# Fitting an antibody to an aromatic site among charged residues

A surface that mixes aromatic rings with acids and lysines poses an awkward chemical problem. A binder has to cover the greasy parts while leaving the nearby charges either paired or in water. The target here was probable steroid-binding protein 3 from flowering plants, possibly a single domain of it, and the binder was an antibody Fv.

Target sequence: MEFTAEQLSQYNGTDESKPIYVAIKGRVFDVTTGKSFYGSGGDYSMFAGKDASRALGKMSKNEEDVSPSLEGLTEKEINTLNDWETKFEAKYPVVGRVVS

Starting design: VH: EVQLQESGPSLVKPSQTLSLTCSVTGDSSDLDILSWIRKFPGNKLEYMGYIDAFDHANYHPSLKSRISITRDTSKNQHYLQLSSVTTEDTATYYCANLENDYWGEGTLVTVSA VL: DIVLTQSPATLSVTPGDSVSLSCRASQSISIHLHWYQQKSHESPRLLIKYATTLQSGIPSRFSGSGSGTDFTLSINSVETEDFGMYFCQQSDKFPYTFGGGTKLEIK

Modelled complex:
């Protein structure tokens, strides 16, 4: 299934009738089983409904880093992002891709 | 099927630093939050603080000047340090993954001269 | 800090009785109230999450209700294994806090 950034934003945990999605490297993960993290009031709720690639690579919760951009990331930060992506693959189903 | 186990000394003298280790075994979540909670004599529970997956720690304001929560991901261990202890820090200390309702067995730490 | 006031402090009952335990918050915490049971020499166990959600493996005689500031844990027909301490805990605003507990004991 394909999602624009605007469509993805609908799955941000504010509507309890919808699943919660997080995108990593353009892949959309269903993180609904992680609702206490990504849902309203959760410690990682800033990632819900968004592409968290840059934030995961930088290990950052700053809003400015919640984006798909990998520009300026070091090799170490890219490796960190890839490690996070692998961990998400092990725990959460992939339900689609982000498209422009 | 995560297991948590606290370890460290059961007796600490006033003014010393209490140091505890929480060992984590089994499958773990990538973005889990690890909490430290203590139970005082008289059954009062206090949420001391937590550390997130990005090594950002948050502490109860009353403890902020004397507490440190850290982790070593290569050993699957988390650490609690509480400096300048008094007899009022006597409690059973737990580490917990509250998201999944995993608690360690707890370890009683007595602060006594 | 958000103060959680539990009442009564002690509740003495006979197995088979139905009981309600109260937790009142000093300000609204929406539905971010959780109930734990702790028996002697054991770690806490989560019974109810988000005020009303019964956790897997918890008997259906346990139920939770409330929102905002007033919350209730109900035990329909208390069994002998239910005796112990009950704590409410809020996760709406850090520092997270626990109530003072209700001791459920045999009469």
């Amino acid at each position: 299934m394909e999602f624009t950034a605007e469509q993805l934003s609908q799955y941000n945990g504010t509507d309890e009738s919808k699943p919660i999605y997080v995108a990593i490297k353009g892949r959309v993960f269903d993180v609904t089983t992680g609702k206490s993290f990504y849902g309203s009031g959760g410690d990682y709720s800033m990632f819900a409904g968004k592409d968290a690639s840059r934030a995961l690579g930088k290990m950052s919760k700053n809003e400015e880093d919640v984006s798909p951009s990998l520009e300026g990331l070091t090799e170490k930060e890219i490796n960190t992002l890839n490690d996070w992506e692998t961990k998400f693959e092990a725990k959460y189903p992939v339900v689609g891709r982000v498209v422009s | 099927e995560v297991q948590l186990q606290e370890s460290g000394p059961s007796l600490v003298k006033p003014s010393q630093t209490l140091s505890l280790t929480c060992s984590v075994t089994g499958d773990s979540s990538d973005l889990d939050i690890l909490s430290w909670i203590r139970k005082f004599p008289g059954n009062k529970l206090e949420y001391m603080g937590y550390i997130d997956a990005f090594d950002h720690a948050n502490y109860h304001p009353s403890l902020k000047s004397r507490i440190s929560i850290t982790r070593d991901t290569s050993k699957n261990q988390h650490y609690l340090q509480l400096s300048s202890v008094t007899t009022e820090d006597t409690a059973t200390y737990y580490c917990a993954n509250l998201e999944n309702d995993y608690w360690g067995e707890g370890t009683l730490v007595t602060v006594s001269a | 800090d958000i103060v959680l006031t539990q009442s009564p402090a002690t509740l003495s009952v006979t197995p088979g009785d139905s009981v309600s335990l109260s937790c009142r918050a000093s300000q609204s915490i929406s539905i971010h109230l959780h109930w734990y049971q702790q028996k002697s020499h054991e770690s806490p166990r989560l019974l109810i999450k988000y005020a009303t959600t019964l956790q897997s493996g918890i008997p259906s005689r346990f139920s939770g209700s409330g929102s905002g500031t007033d919350f209730t844990l109900s035990i329909n027909s208390v069994e002998t294994e239910d005796f112990g301490m009950y704590f409410c805990q809020q996760s709406d605003k850090f520092p997270y806090t626990f109530g003072g507990g209700t001791k459920l004991e045999i009469k």

All structures and outcomes were computed, with binding predicted from modelled interfaces and never measured. Residues are numbered sequentially along each chain, without an antibody numbering scheme, and those labelled heavy or light belong to the binder.

At the start, heavy L31 and F54 lay against largely aromatic patches that shared target W84, while heavy D52 paired with target K61. Each round edited the working design, meaning the best so far, and was compared with it.

## 1. Heavy I33→T

In terms of predicted binding, heavy I33→T was a step backward. In CDR-H1, the isoleucine had rested against target F37 and D43, whereas threonine only grazed F37 and Y44. A smaller, more polar side chain probably made a poorer cover for the F37 ring.

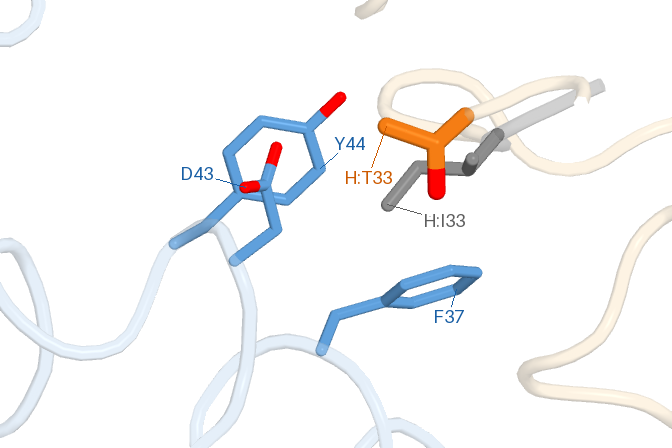
Heavy I33→T beside target F37, D43 and Y44, with the old side chain gray, the new one orange and target residues blue. Each close-up shows one of several predicted models, with close polar atoms joined by dashes; the text counts only contacts that most of the models share.

## 2. Heavy D32→I

Next came heavy D32→I, and the prediction was reduced binding. The aspartate had only brushed target F37 and Y44, while the isoleucine variant made a backbone hydrogen bond to Y44. That apparent gain did not explain the loss.

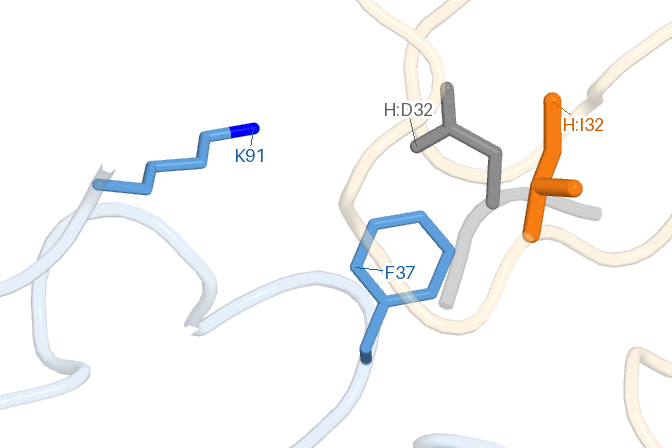
Heavy D32→I with target F37 and K91.

## 3. Heavy L31→I, Y50→R and D52→Y

As far as modelled binding went, heavy L31→I, Y50→R and D52→Y together were severely detrimental. The variant could not be placed reliably on the target. The leucine had touched target Y38, Y44, W84 and F88, the tyrosine had hydrogen-bonded to D43, and the aspartate had paired with K61. With all three replaced, none could be singled out.

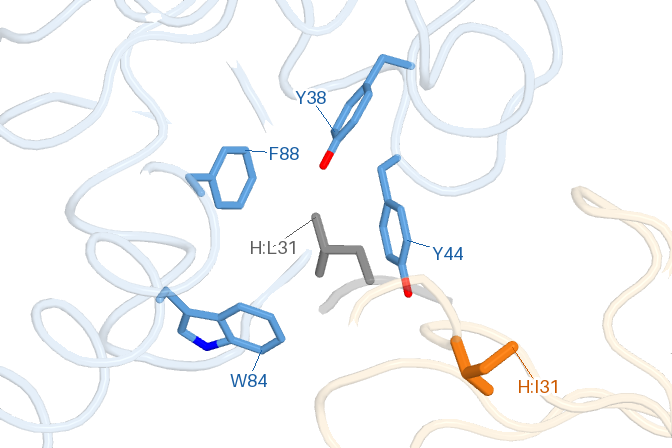
Heavy L31→I, laid onto the earlier pose, with target Y38, Y44, W84 and F88.

## 4. Heavy D30→Y and E99→D, light H32→N

Heavy D30→Y and E99→D with light H32→N were predicted to set binding back. The pose shifted, and heavy D99 in CDR-H3 formed a salt bridge with target K91 in place of the glutamate's contacts with S36 and F37. Heavy Y30 found no steady partner, and light N32 remained marginal.

Heavy F54 and H56 gained contacts, but heavy L31 lost its hold on target Y38 and Y44, which may have outweighed them.

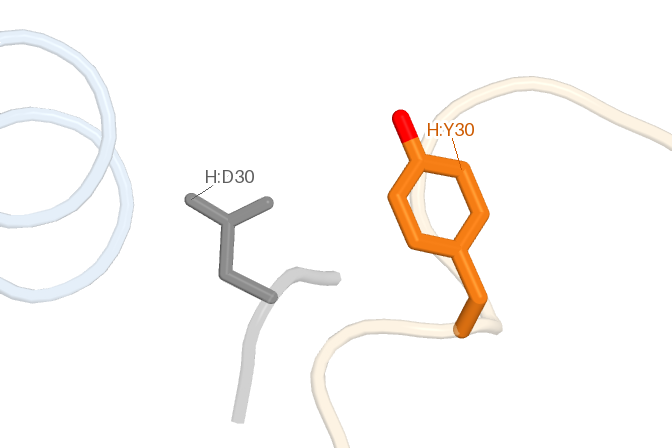
Heavy D30→Y, with the old binder laid onto the new pose and no target residue close enough to draw.

## 5. Heavy D30→Y, A53→P and E99→D

For heavy D30→Y, A53→P and E99→D, the prediction was greatly enhanced binding, in a different pose. Where heavy D30 had skimmed target W84, the tyrosine hydrogen-bonded to D83. Heavy P53 in CDR-H2 kept the alanine's contact with W84 but gave up its backbone hydrogen bond to Y44. Heavy D99 again left S36 and F37 for K91.

Two of these edits had appeared in round 4, so context mattered. Proline may have stiffened the loop helpfully, but light H32 was also retained this time, and no edit was isolated. All three entered the working design.

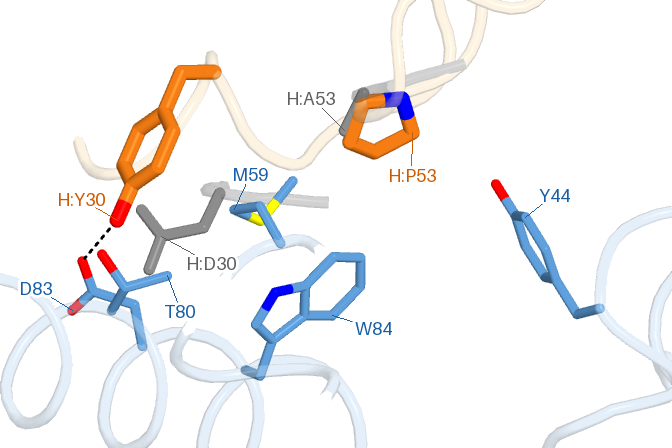
Heavy D30→Y and A53→P, with the old binder laid onto the new pose, near target Y44, M59, T80, D83 and W84.

## 6. Heavy S28→W, D32→Y and D99→W

Heavy S28→W, D32→Y and D99→W were computed to be highly detrimental to binding. The serine had been peripheral, but in the working pose heavy D32 paired with target K87 and heavy D99 with K91. The pose shifted, and none of the new rings made steady contact. Trading two salt bridges for unpartnered bulk was the likely cost.

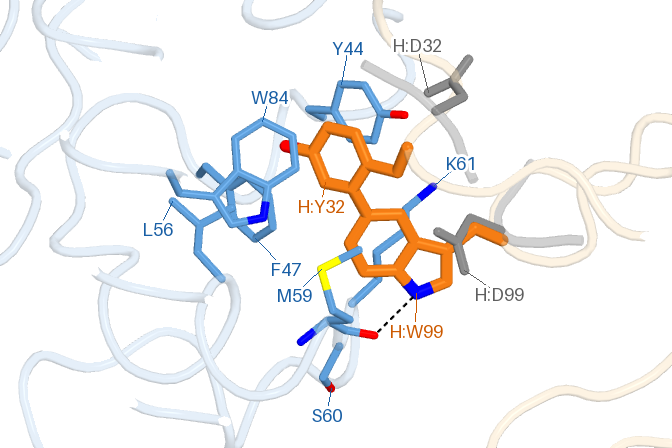
Heavy D99→W and D32→Y, with the old binder laid onto the new pose, shown with target Y44, F47, L56, M59, S60, K61 and W84.

## 7. Heavy Y50→V

In predicted binding, heavy Y50→V was a large step backward. This CDR-H2 tyrosine had leaned on target F37, and with valine no trustworthy pose emerged. A short, branched side chain presumably could not reach as the ring had.

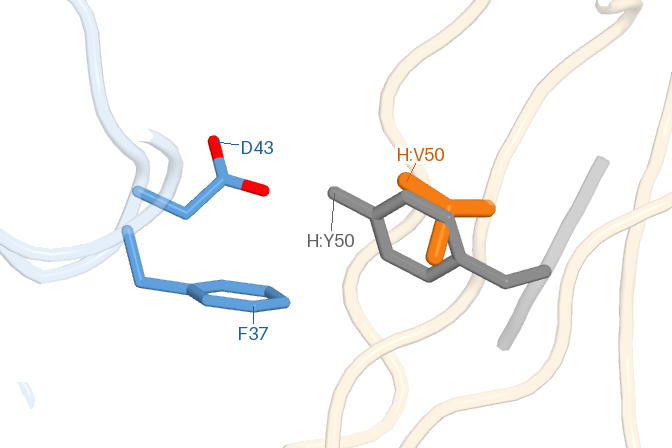
Heavy Y50→V beside target F37 and D43.

## 8. Heavy S28→G, D32→E and F54→Y

The call on heavy S28→G, D32→E and F54→Y was essentially no change in predicted binding. Glycine dropped the serine's faint contacts, and glutamate preserved the salt bridge to target K87. The tyrosine still met target Y44, M59, K61 and W84, exchanging F47 for S60.

Elsewhere, heavy D52 lost target Y44 and K61, while light H32 reached K35. Keeping both the acid and the ring plausibly preserved what mattered. The edits were not carried forward.

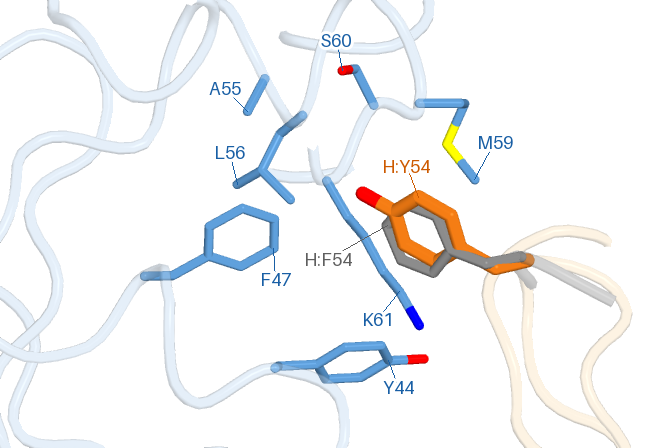
Heavy F54→Y among target Y44, F47, L56, M59, S60 and K61.

## 9. Heavy F54→L

For modelled binding, heavy F54→L was very harmful. Leucine kept the contacts with target Y44, F47, M59 and K61 but lost W84. A new hydrogen bond from heavy Y50 to target D43, and a contact from light H32 to K35, did not compensate. Both phenylalanine and tyrosine had reached W84, suggesting that this pocket needed a ring's size and flat face.

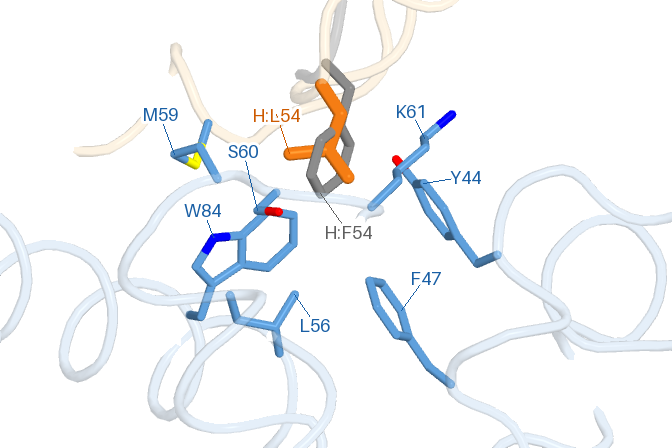
Heavy F54→L among target Y44, F47, L56, M59, S60, K61 and W84.

## 10. Heavy D27→E

Heavy D27→E brought neither a gain nor a loss in predicted binding, and was left behind. The CDR-H1 aspartate had only grazed target K87, and glutamate made no lasting contact, although heavy Y50 gained a hydrogen bond to D43. The position seemed too peripheral for an extra methylene to matter.

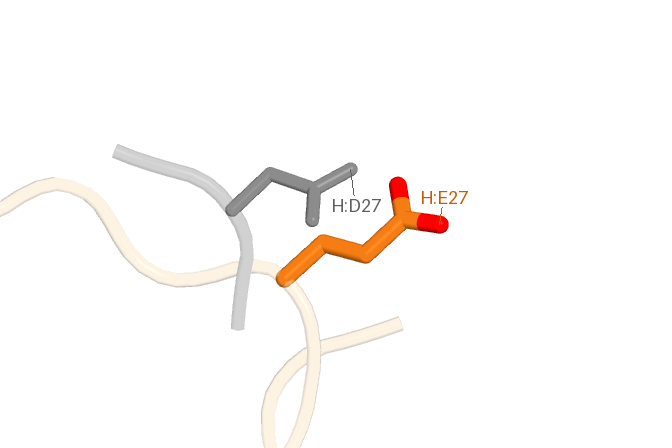
Heavy D27→E, with the old binder laid onto the new pose and no target residue within drawing distance.

## 11. Heavy P53→R

With heavy P53→R, the prediction was sharply reduced binding. Proline had sat against target W84, and the arginine variant had no dependable placement. A long, flexible cation probably fitted poorly in a snug spot near target K87.

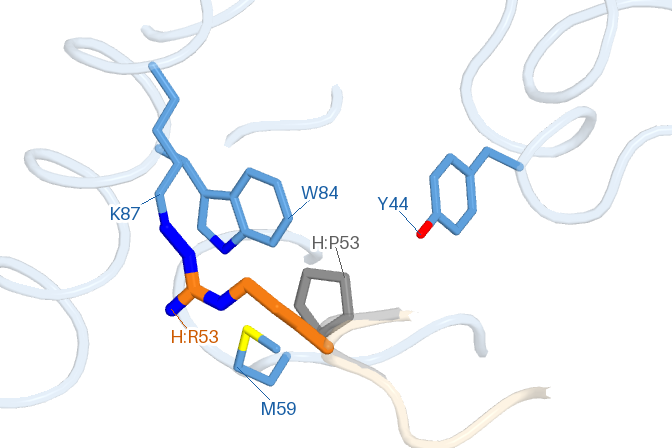
Heavy P53→R near target Y44, M59, W84 and K87.

## 12. Heavy H56→N

As far as predicted binding went, heavy H56→N was neutral, and histidine stayed. Both residues only brushed target K61 from CDR-H2. The salt bridge from heavy D52 to K61 disappeared, as in round 8, again without an evident net cost, so it may have contributed little.

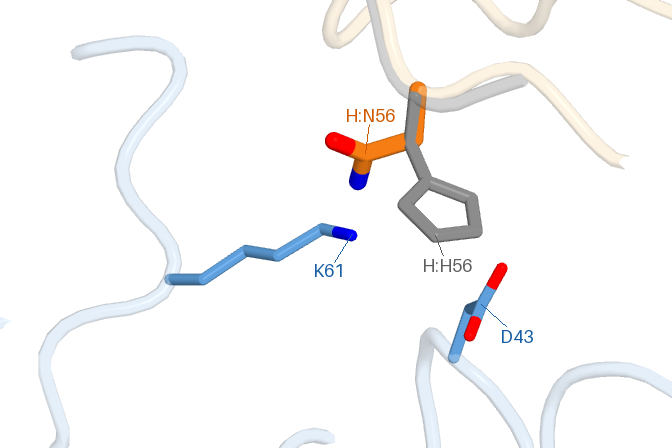
Heavy H56→N beside target D43 and K61.

## 13. Light Y50→L

Light Y50→L left modelled binding about level and was not adopted. Either side chain lay against target T33 from CDR-L2, and heavy F54 added a contact with S60. Covering that threonine apparently did not require a ring.

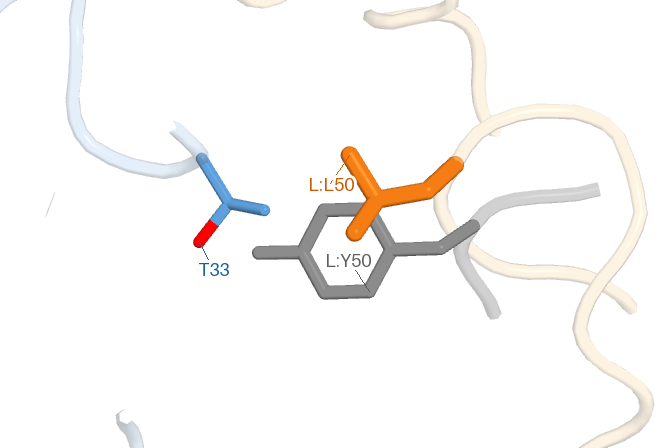
Light Y50→L beside target T33.

## 14. Heavy I33→P

Heavy I33→P was predicted to enhance binding. Proline retained the contact with target F37, and the differences appeared around it. Heavy L31 gained a backbone hydrogen bond to target K87, heavy Y50 hydrogen-bonded to D43, and heavy P53 reached M59, while heavy D52 lost a hydrogen bond to Y44.

Unlike the threonine tried in the original pose, proline offered a nonpolar side chain and a constrained backbone, which may have settled CDR-H1. It joined the working design.

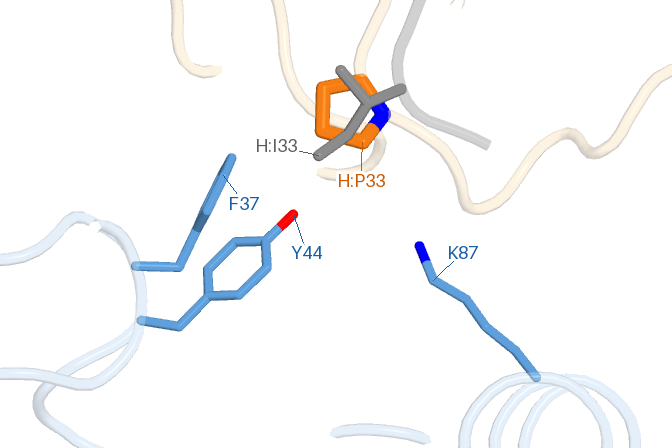
Heavy I33→P with target F37, Y44 and K87.

## 15. Heavy D32→Q and Y50→I, light Y50→H

Heavy D32→Q and Y50→I with light Y50→H were strongly detrimental to computed binding. Neutral glutamine reduced the salt bridge with target K87 to a glancing contact. Isoleucine still met F37 but could not hydrogen-bond to D43, while histidine kept T33.

Heavy P33, P53 and H56 also lost contacts. The two heavy-chain edits were the likelier causes, though this round could not separate them.

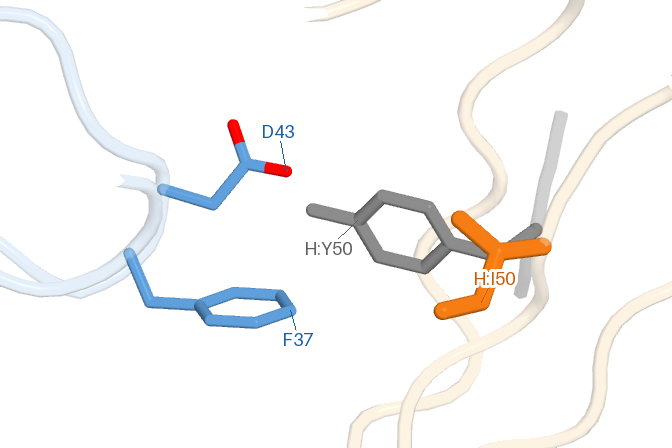
Heavy Y50→I, from the three-edit variant, beside target F37 and D43.

## 16. Heavy Y50→I

On its own, heavy Y50→I was a large step backward in predicted binding. The hydrogen bond to target D43 vanished, and contact with F37 became faint. Heavy L31 and D99 lost their polar bonds to target K87, and heavy P53 left M59.

This edit alone could therefore account for a loss like that in round 15. Together with the valine result, it suggested that tyrosine's ring and reach supported the wider interface.

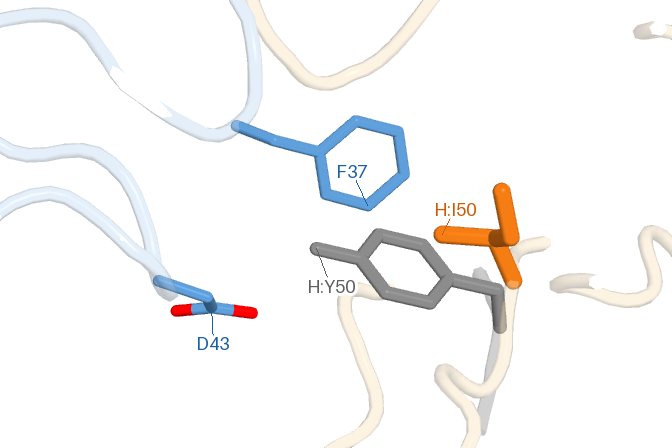
Heavy Y50→I beside target F37 and D43.

## 17. Heavy P33→G, Y50→V and P53→L

The prediction for heavy P33→G, Y50→V and P53→L was much weaker binding, with no credible pose. The original residues had collectively engaged target F37, D43, M59 and W84. Valine had already been damaging alone, so the cost of removing the prolines remained unknown.

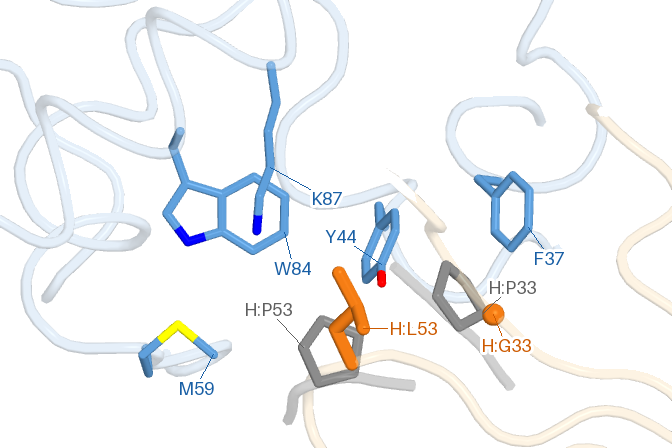
Heavy P53→L and P33→G with target F37, Y44, M59, W84 and K87.

## 18. Heavy L31→V and F54→L, light K93→R

Heavy L31→V and F54→L with light K93→R badly hurt modelled binding, leaving the placement uncertain. Heavy L31 had touched target M59, D83 and W84, and heavy F54 had filled the neighboring pocket, while light K93 in CDR-L3 had no steady partner. Shrinking two residues against W84 was the probable cause, although only F54→L had been tried alone.

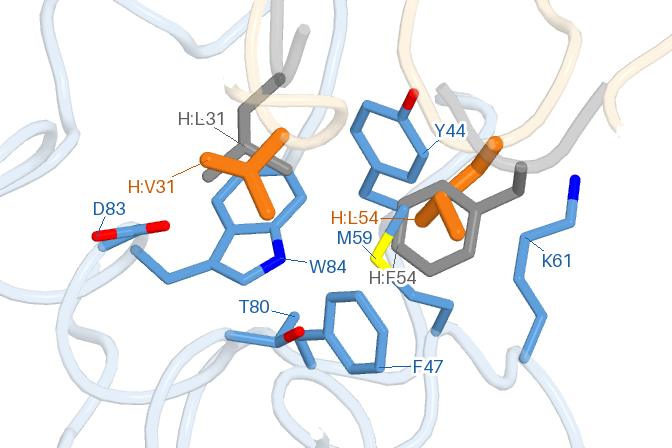
Heavy L31→V and F54→L with target Y44, F47, M59, K61, T80, D83 and W84.

## What this target wants from a binder

The best design came from round 14 and carried heavy D30→Y, I33→P, A53→P and E99→D. Its interface was confidently modelled, and its predicted binding was far better than at the start.

Final design: VH: EVQLQESGPSLVKPSQTLSLTCSVTGDSSYLDPLSWIRKFPGNKLEYMGYIDPFDHANYHPSLKSRISITRDTSKNQHYLQLSSVTTEDTATYYCANLDNDYWGEGTLVTVSA VL: DIVLTQSPATLSVTPGDSVSLSCRASQSISIHLHWYQQKSHESPRLLIKYATTLQSGIPSRFSGSGSGTDFTLSINSVETEDFGMYFCQQSDKFPYTFGGGTKLEIK

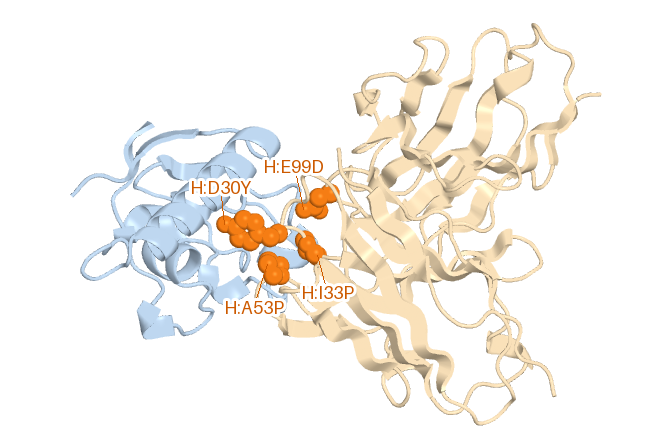
The final complex, with the target pale blue, the binder pale orange and side chains that differ from the start as orange spheres.

The predictions favored two aromatic anchors. Heavy F54 filled the pocket of target Y44, F47, M59 and W84, where tyrosine also seemed tolerated. Heavy Y50 covered target F37 and offered its hydroxyl to D43. Around them, the favored design placed nonpolar heavy L31 and P53 against target M59 and W84, and heavy P33 against F37.

Polar partners completed the interface, although these were tested only in combinations. Acids at heavy 32 and 99 met target K87 and K91, and heavy Y30 hydrogen-bonded to D83. Light D92 and Y96 engaged target K35 and S36 but were never varied. Heavy 27, heavy 56 and light 50 each tolerated the one edit tried there alone.

The predictions argued against aliphatic replacements for either anchor, arginine at heavy 53 and threonine at heavy 33. More tentatively, they also disfavored removing the acids that faced the target's lysines.